The target is RNA 2',3'-cyclic phosphodiesterase from Alcanivorax.

Target sequence: MRCFIGIPVTDALADQCVTLSHSMGRATPIANLHLTLAFLGEQTQSALSQLHGSLTELAGENPPFQQLLNRCEPFPQEQGPFMALTGAACPALKQLHHDLWLCLQGYGFSPEERPFRPHITLAKPGLTQTPFKAIGDWVLPVNTLVLYRSELGEPFPSYEPLAQFPLLAGD

Starting nanobody binder, numbered sequentially along the chain: QLQLVESGGGLVQAGGSMRLSCAASGSIRGSYMGWHRQAPGKQRELVAAILDETTYYDDSVKGRFTISRDNTKNTVYLQMNSLKVEDTAVYYCAYENGDGGDFDYWGQGTQVTVSS

This is the structural model for those sequences.
Amino acid sequence: MRCFIGIPVTDALADQCVTLSHSMGRATPIANLHLTLAFLGEQTQSALSQLHGSLTELAGENPPFQQLLNRCEPFPQEQGPFMALTGAACPALKQLHHDLWLCLQGYGFSPEERPFRPHITLAKPGLTQTPFKAIGDWVLPVNTLVLYRSELGEPFPSYEPLAQFPLLAGD
Amino acid sequence: QLQLVESGGGLVQAGGSMRLSCAASGSIRGSYMGWHRQAPGKQRELVAAILDETTYYDDSVKGRFTISRDNTKNTVYLQMNSLKVEDTAVYYCAYENGDGGDFDYWGQGTQVTVSS
Repeated sequence: MRCFIGIPVTDALADQCVTLSHSMGRATPIANLHLTLAFLGEQTQSALSQLHGSLTELAGENPPFQQLLNRCEPFPQEQGPFMALTGAACPALKQLHHDLWLCLQGYGFSPEERPFRPHITLAKPGLTQTPFKAIGDWVLPVNTLVLYRSELGEPFPSYEPLAQFPLLAGD
Repeated sequence: QLQLVESGGGLVQAGGSMRLSCAASGSIRGSYMGWHRQAPGKQRELVAAILDETTYYDDSVKGRFTISRDNTKNTVYLQMNSLKVEDTAVYYCAYENGDGGDFDYWGQGTQVTVSS
């Protein structure tokens, strides 16, 4: 199954994302809103089961925090094709991303060589759209990691949460 | 694992044409697909990309290159016309995992050499 690890977007930020995406092409469904930390590729149920304990420990050793995404812009290129919230990773997000990839490397995963670019995809192009840029104060609460199953599809992929790993340090 | 296999590269004279193919081992429907190239001593650069009907082209290839896809064959194409010596590079096919943004899977690459 195709899998990735991400941070879910819920509550106030999800509502803000839906409001922003109303004027965009094809809006990302609210259930699909997330920030990806690691793409795992095709994995067996056995391989995912072996990760579960290590992901639980890794998440439990990181405190919850907030991540600012201060730009709304075309992504990944200057002209798109997507629209996303973007921002520089705060120190806590850098630490979480680093710890996650140390864990995954222990299981034979290779990290992406390109720099980590935190983003939440808001929309992909529709029949008519006008890309824009904005500065804002969009705050992502980071309280849990989710292991997602991803199925490619139209108009959007289908994401199924397989497991959740709460950030617990300081509890 | 999804596998991407590029083909169609080789030697061509300046002004010539060439078509690259990227065959995927699984469905590419709804994916963001791209062609990158890496010339000797340079960083890998995005040349063309496609999502549904939306295409992107680097300014250096606009009007000369055309990206297309065939979802029934799980294949992406790059038609390269009016080739220049500057187009000499290893060309890589890549696809994005469907969450919008970063290319996560890469082929092994195919060499394109344009002689004067």

Every structure and binding outcome here comes from computation, with no experimental measurement behind it.

## Candidate 1: F103W

The binder's F103, in CDR3, hydrogen-bonds through its backbone to target R114. True or false: F103W makes the nanobody a weaker binder.

Prediction: False, it becomes stronger. W103 only grazes R114, but binder G101 takes over the backbone bond and binder D102 adds a salt bridge to that arginine. Binder N97 also bonds to the backbone of target G153, so the benefit may come from the loop resettling. This candidate becomes the parent sequence, on which further mutations are made and judged.

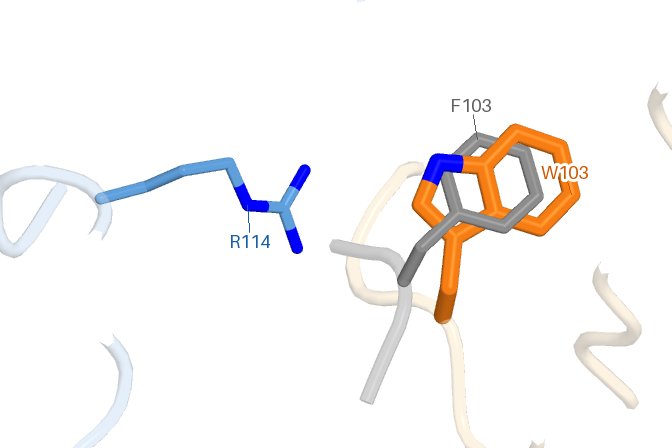
F103W near target R114, with the old side chain gray, the new one orange and target residues blue. Dashes in these pictures mark polar contacts in a single prediction; the text counts only contacts that most of the models share.

## Candidate 2: E96Y

The binder's E96, in CDR3, rests against target F82. True or false: E96Y would cost the binder some of its binding.

Prediction: True, much binding is lost. The binder can no longer be placed reliably on the target, so no contacts explain why; the ring may simply be too bulky. E96 stays.

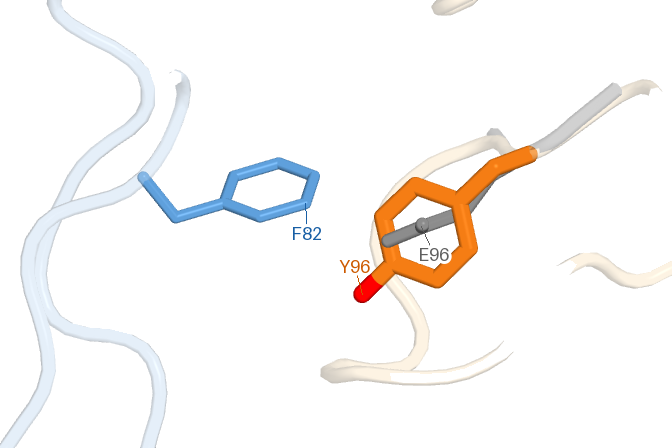
E96Y beside target F82.

## Candidate 3: L51Y, G101W and W103D

The binder's L51, in CDR2, touches target P81 and K124. Its G101 makes a backbone bond to target R114, which its W103 grazes. What happens to binding if we go with L51Y, G101W and W103D?

Prediction: Binding gets far weaker, and no dependable bound arrangement emerges. Added bulk or the new charge could be responsible, but no single mutation can be blamed. The parent sequence stands.

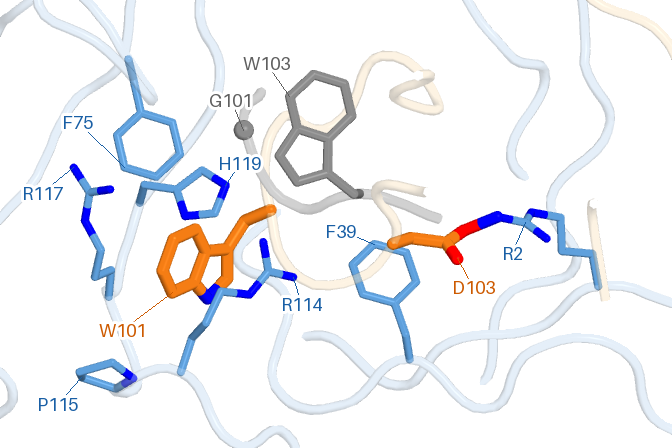
G101W and W103D amid target residues including F39, F75, R114 and H119.

## Candidate 4: L51E

The binder's L51 lies against target P81 and K124. Does binding get worse or better with L51E?

Prediction: Much worse, most likely. The modelled complex is too uncertain to show contacts. Despite the nearby lysine, this spot probably prefers a nonpolar side chain, since burying a carboxylate strips it of water. L51 is kept.

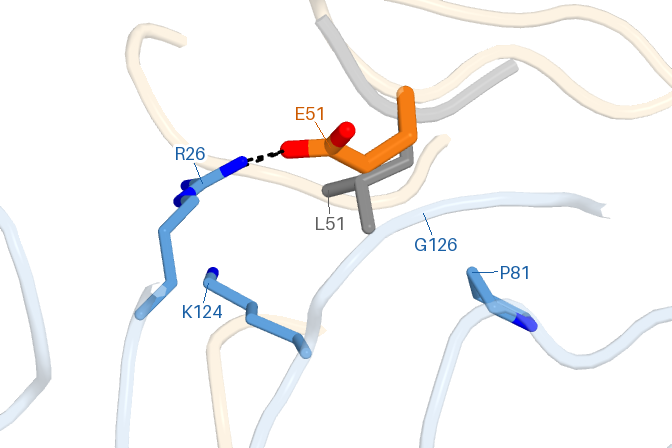
L51E with target R26, P81, K124 and G126.

## Candidate 5: G30E, T54L and Y95L

In the binder, G30 (CDR1) makes a backbone bond to target K124, T54 (CDR2) touches target G126 and L127, and Y95 (CDR3) meets target L152. Do G30E, T54L and Y95L together damage binding?

Prediction: They don't; binding improves. E30 keeps the backbone bond, forms salt bridges with target R26 and K124, and lies against E154 and P155. L54 meets target P125, while L95 only skims L152. The new charge pairs plausibly outweigh the salt bridges lost by binder D102 and D104, though this candidate cannot apportion credit. All three mutations carry forward.

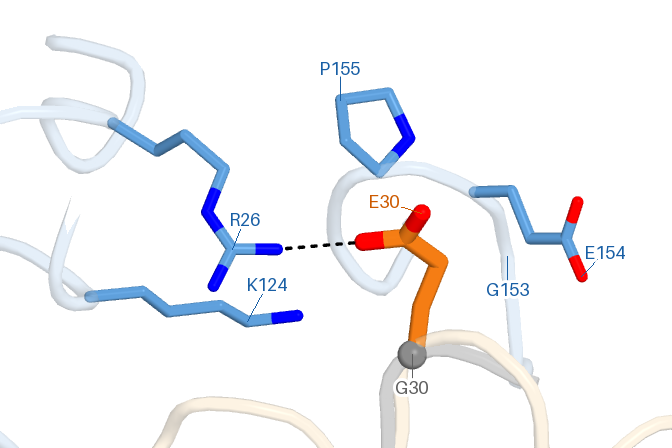
G30E with target R26, K124, G153, E154 and P155.

## Candidate 6: E30Y

The binder's E30 pairs with the positive charges of target R26 and K124. Does E30Y reduce the binder's affinity?

Prediction: Yes, affinity seems to decrease. Tyrosine preserves the backbone bond and the contact with target E154 and P155, but the salt bridges disappear, suggesting that the charge matters. E30 stays.

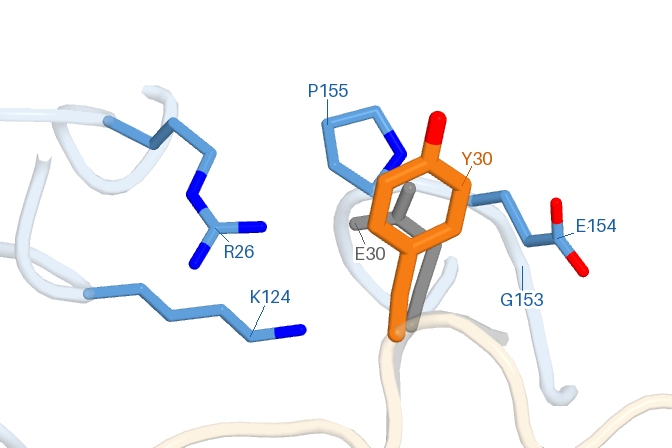
E30Y near target R26, K124, E154 and P155.

## Candidate 7: D102Y

The binder's D102, in CDR3, now only brushes target T36, R114 and H119. True or false: D102Y makes the nanobody a weaker binder.

Prediction: False, it becomes stronger. Y102 settles against target T36 and F39, probably covering nonpolar surface that a short, charged aspartate suits poorly. D102Y joins the parent sequence.

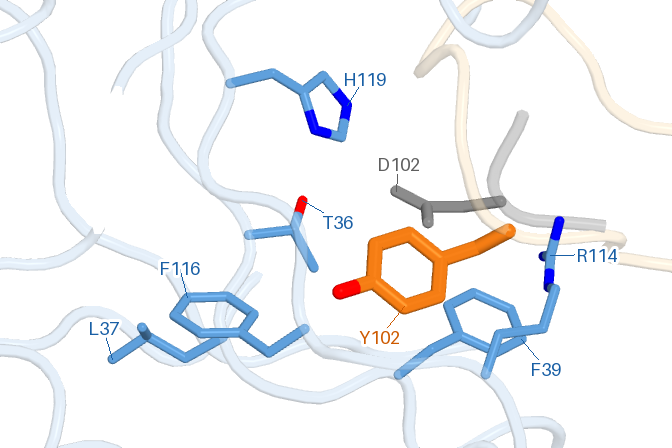
D102Y among target residues including T36, F39, R114 and H119.

## Candidate 8: Y32L, W103F and D104H

The binder's Y32, in CDR1, touches target P81 and F82. Its W103 skims target F39 and R114, and its D104 contacts F39 and makes a backbone bond to target R2. True or false: Y32L, W103F and D104H would cost some binding.

Prediction: True, and the loss is large. L32 and H104 keep their predecessors' contacts, while F103 has no lasting partner, which hardly explains so steep a drop. Undoing F103W may contribute, but the effects cannot be separated here. None is adopted.

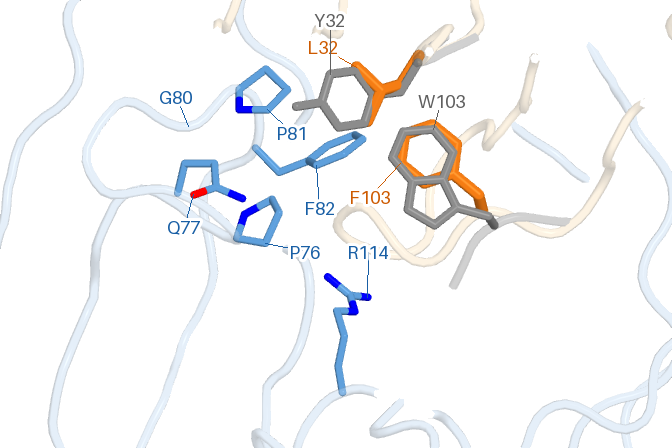
Y32L and W103F with target residues including P81, F82 and R114.

## Candidate 9: Y105K

The binder's Y105, at the end of CDR3, leans on target R2 and L152. What happens to binding if we go with Y105K?

Prediction: Nothing really; it's roughly unchanged. K105 makes no persistent contact, while binder D104 gains a salt bridge with target R2. Either that compensates or the ring contributes little. The parent sequence keeps Y105.

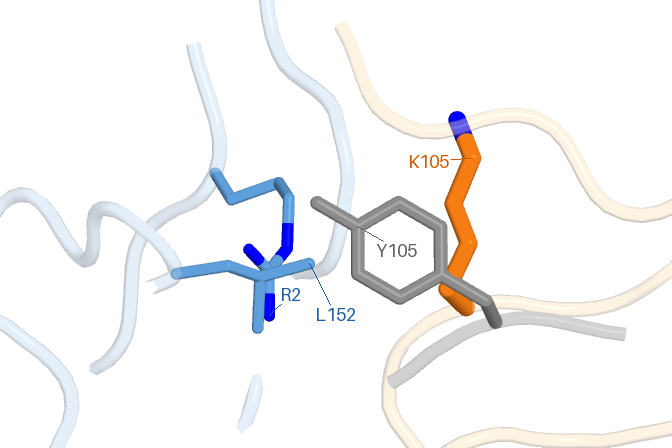
Y105K beside target R2 and L152.

## Candidate 10: L95Y

The binder's L95 scarcely reaches target L152. Does binding get worse or better with L95Y, which restores the starting residue?

Prediction: Better, most likely. The longer tyrosine rests on L152, and binder N97 gains hydrogen bonds to target K124 and the backbone of P155. The ring may help seat CDR3 against the target, and candidate 5 probably improves in spite of Y95L. Y95 carries forward.

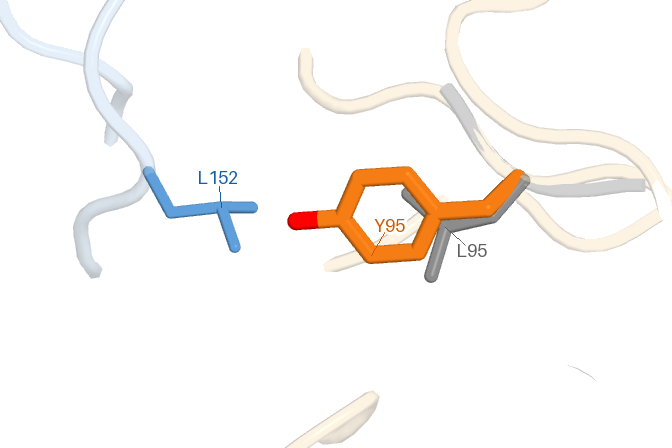
L95Y beside target L152.

## Candidate 11: E30G

The binder's E30 bridges to target R26 and K124 and touches E154 and P155. Does E30G damage binding?

Prediction: It does; binding suffers badly. Of those contacts, only the backbone bond to K124 survives, and binder L51 also loses touch with that lysine. This isolates the value of E30. Since tyrosine's predicted penalty is smaller, both charge and side-chain packing probably count. E30 remains.

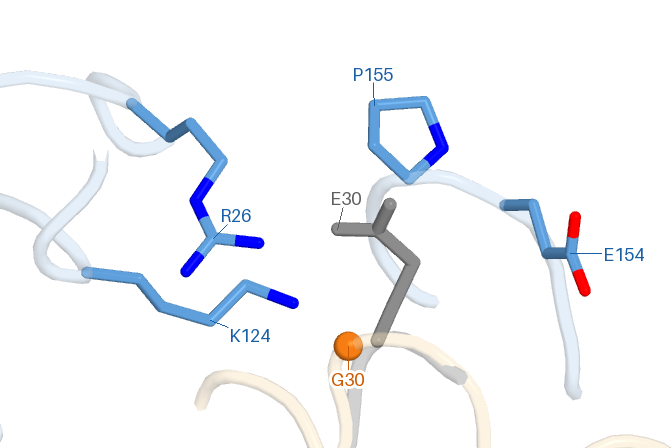
E30G with target R26, K124, E154 and P155.

## Candidate 12: Y102L

The binder's Y102 contacts target T36, F39, E112 and H119. Does Y102L reduce the binder's affinity?

Prediction: No, affinity seems steady. Leucine keeps all these partners except E112, and hydrogen bonds appear from binder G100 to target T121 and from binder Y105 to target R2. Hydrophobic bulk apparently suffices without an aromatic ring. With no clear gain, Y102 stays.

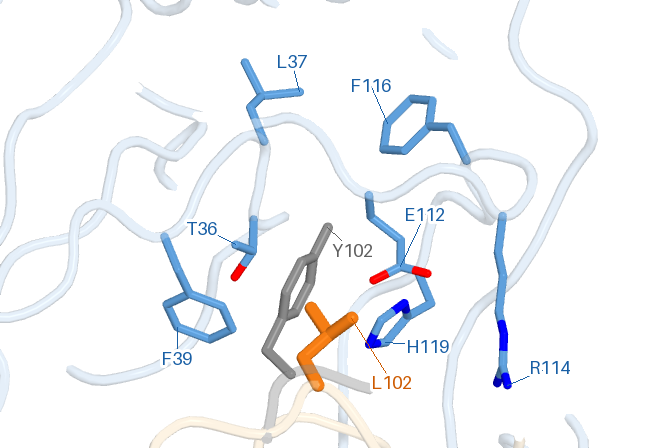
Y102L among target residues including T36, F39, E112 and H119.

## Candidate 13: Y102G

The binder's Y102 still covers the patch around target T36 and F39. True or false: Y102G makes the nanobody a weaker binder.

Prediction: True, it becomes far weaker. Glycine only brushes target F39 and R114, and binder N97 loses its bond to target P155. Removing the side chain probably leaves the patch uncovered and loosens the loop. The parent sequence is unchanged.

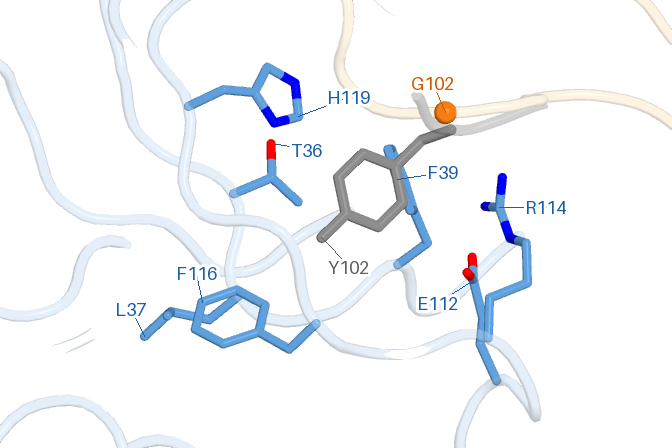
Y102G with target residues including T36, F39 and R114.

## Candidate 14: Y56A

The binder's Y56, in CDR2, lies against target Q77. True or false: Y56A would cost the binder some of its binding.

Prediction: True, a great deal is lost. Alanine makes no stable contact, and over in CDR3, Y102 parts from target H119 and D104 from target F39. The tyrosine may therefore help set the angle of the whole binder. Y56 is retained.

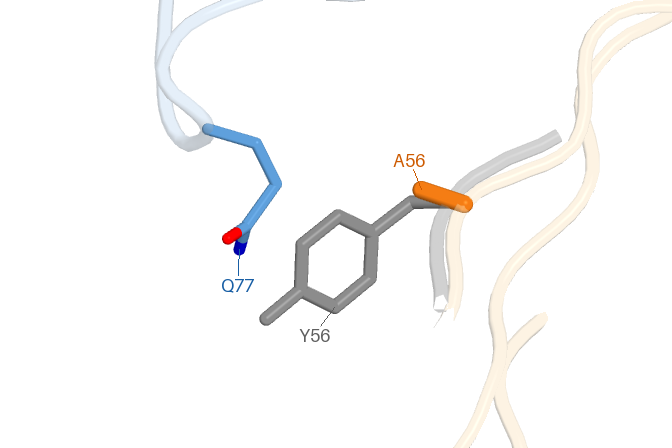
Y56A beside target Q77.

## Candidate 15: L51M

The binder's L51 nestles among target P81, F82, K124 and P125. What happens to binding if we go with L51M?

Prediction: Very little; it's about the same. Methionine meets the same residues, as seems reasonable for a flexible, nonpolar side chain of similar size, although binder Y105 slips off target L152. The parent sequence keeps leucine.

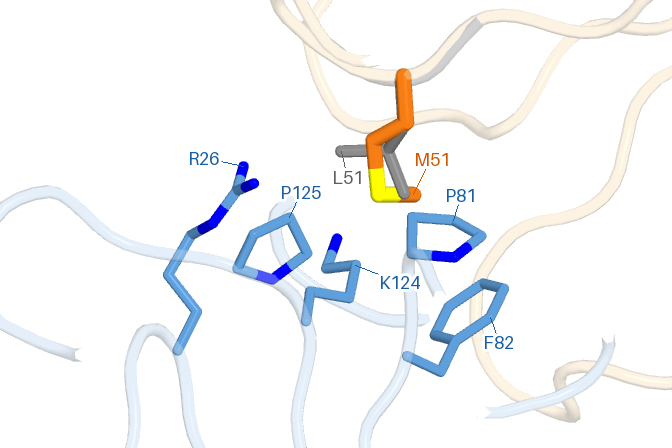
L51M with target R26, P81, F82, K124 and P125.

## Candidate 16: L51F

The binder's L51 spans the same cleft, between target P81 and F82 and target K124 and P125. Does binding get worse or better with L51F?

Prediction: Worse, most likely. The ring trades target F82 for R26. Binder E30 loses its salt bridge to K124, and binder N97 exchanges its hydrogen bonds to target K124 and G153 for a backbone bond to K124. A large, rigid side chain seems to disturb its polar neighbours. L51 stays.

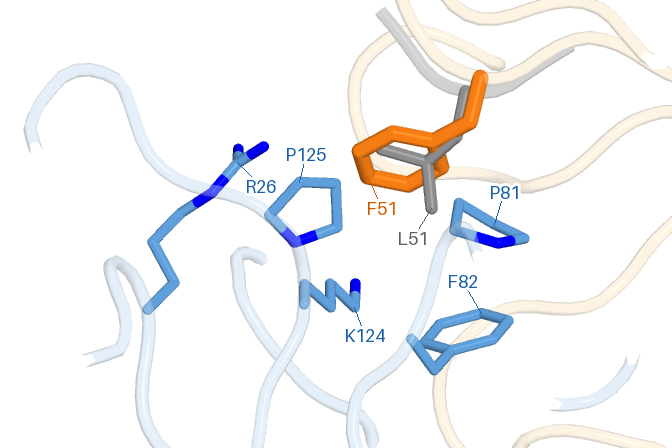
L51F among target R26, P81, F82, K124 and P125.

## Candidate 17: G101K

The binder's G101, in CDR3, bonds through its backbone to target R114. Does G101K damage binding?

Prediction: It does; binding suffers. That bond goes, as does the one from binder N97 to target P155. Lysine makes only glancing contacts, including with target H34, R114 and H119. The loop may need glycine's flexibility, and a positive charge near the arginine may be unwelcome. G101 is kept.

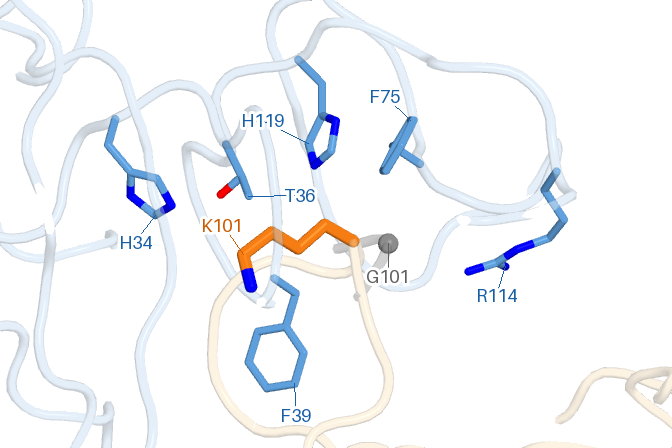
G101K with target H34, T36, F39, F75, R114 and H119.

## Candidate 18: D99L

The binder's D99, in CDR3, hydrogen-bonds to target H34 and T36, and through its backbone to target H119 and T121. Does D99L reduce the binder's affinity?

Prediction: Yes, affinity seems to decrease. Leucine retains the backbone bonds and touches target F4, F39 and Y159, but cannot bond to H34 or T36. The added nonpolar contact apparently fails to repay that loss. D99 remains.

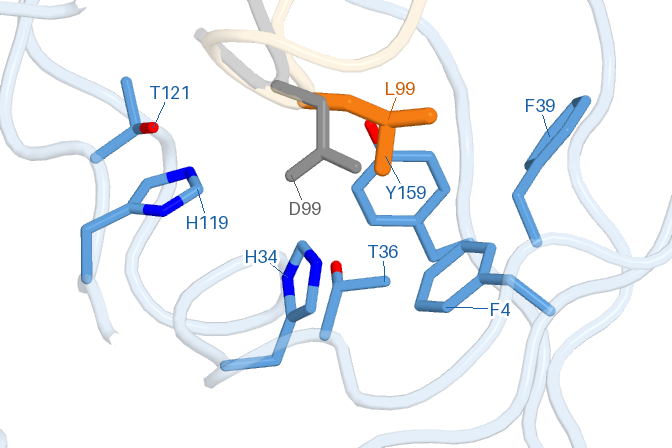
D99L with target F4, H34, T36, F39, H119, T121 and Y159.

## Which design comes out on top?

Candidate 10 does, with predicted binding far better than the start's. It carries G30E, T54L, D102Y and F103W.

Its sequence: QLQLVESGGGLVQAGGSMRLSCAASGSIRESYMGWHRQAPGKQRELVAAILDELTYYDDSVKGRFTISRDNTKNTVYLQMNSLKVEDTAVYYCAYENGDGGYWDYWGQGTQVTVSS

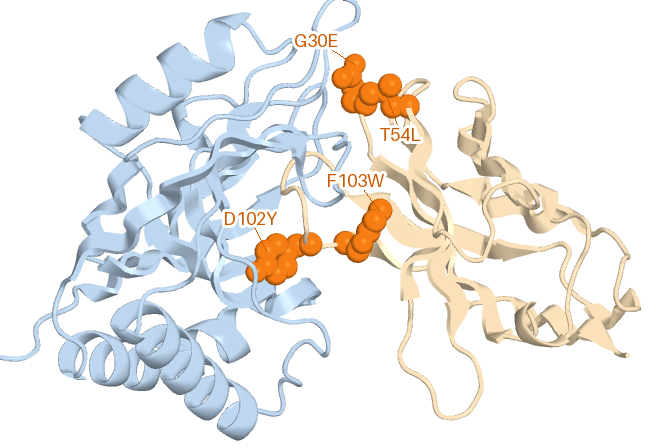
The whole final complex, with the target pale blue, the binder pale orange and side chains that differ from the start as orange spheres.

## What does this target want from a binder?

In CDR1 and CDR2, the predictions favor glutamate at binder position 30, facing target R26 and K124, and tyrosine at 56, against target Q77. Position 51 suits a medium-sized nonpolar residue, leucine or methionine, between target P81 and P125.

In CDR3, they favor tyrosine at 95 against target L152, aspartate at 99 for target H34 and T36, glycine at 101 beside target R114, and tyrosine or leucine at 102 over target T36 and F39. Tryptophan is preferred to phenylalanine at 103, perhaps indirectly, while 105 tolerates lysine.

The predictions argue against stripping the side chains from binder positions 30, 56 or 102, and against glutamate or phenylalanine at 51, tyrosine at 96 or lysine at 101. They also disfavor trading the well-matched polar contacts at 30 and 99 for hydrophobic bulk.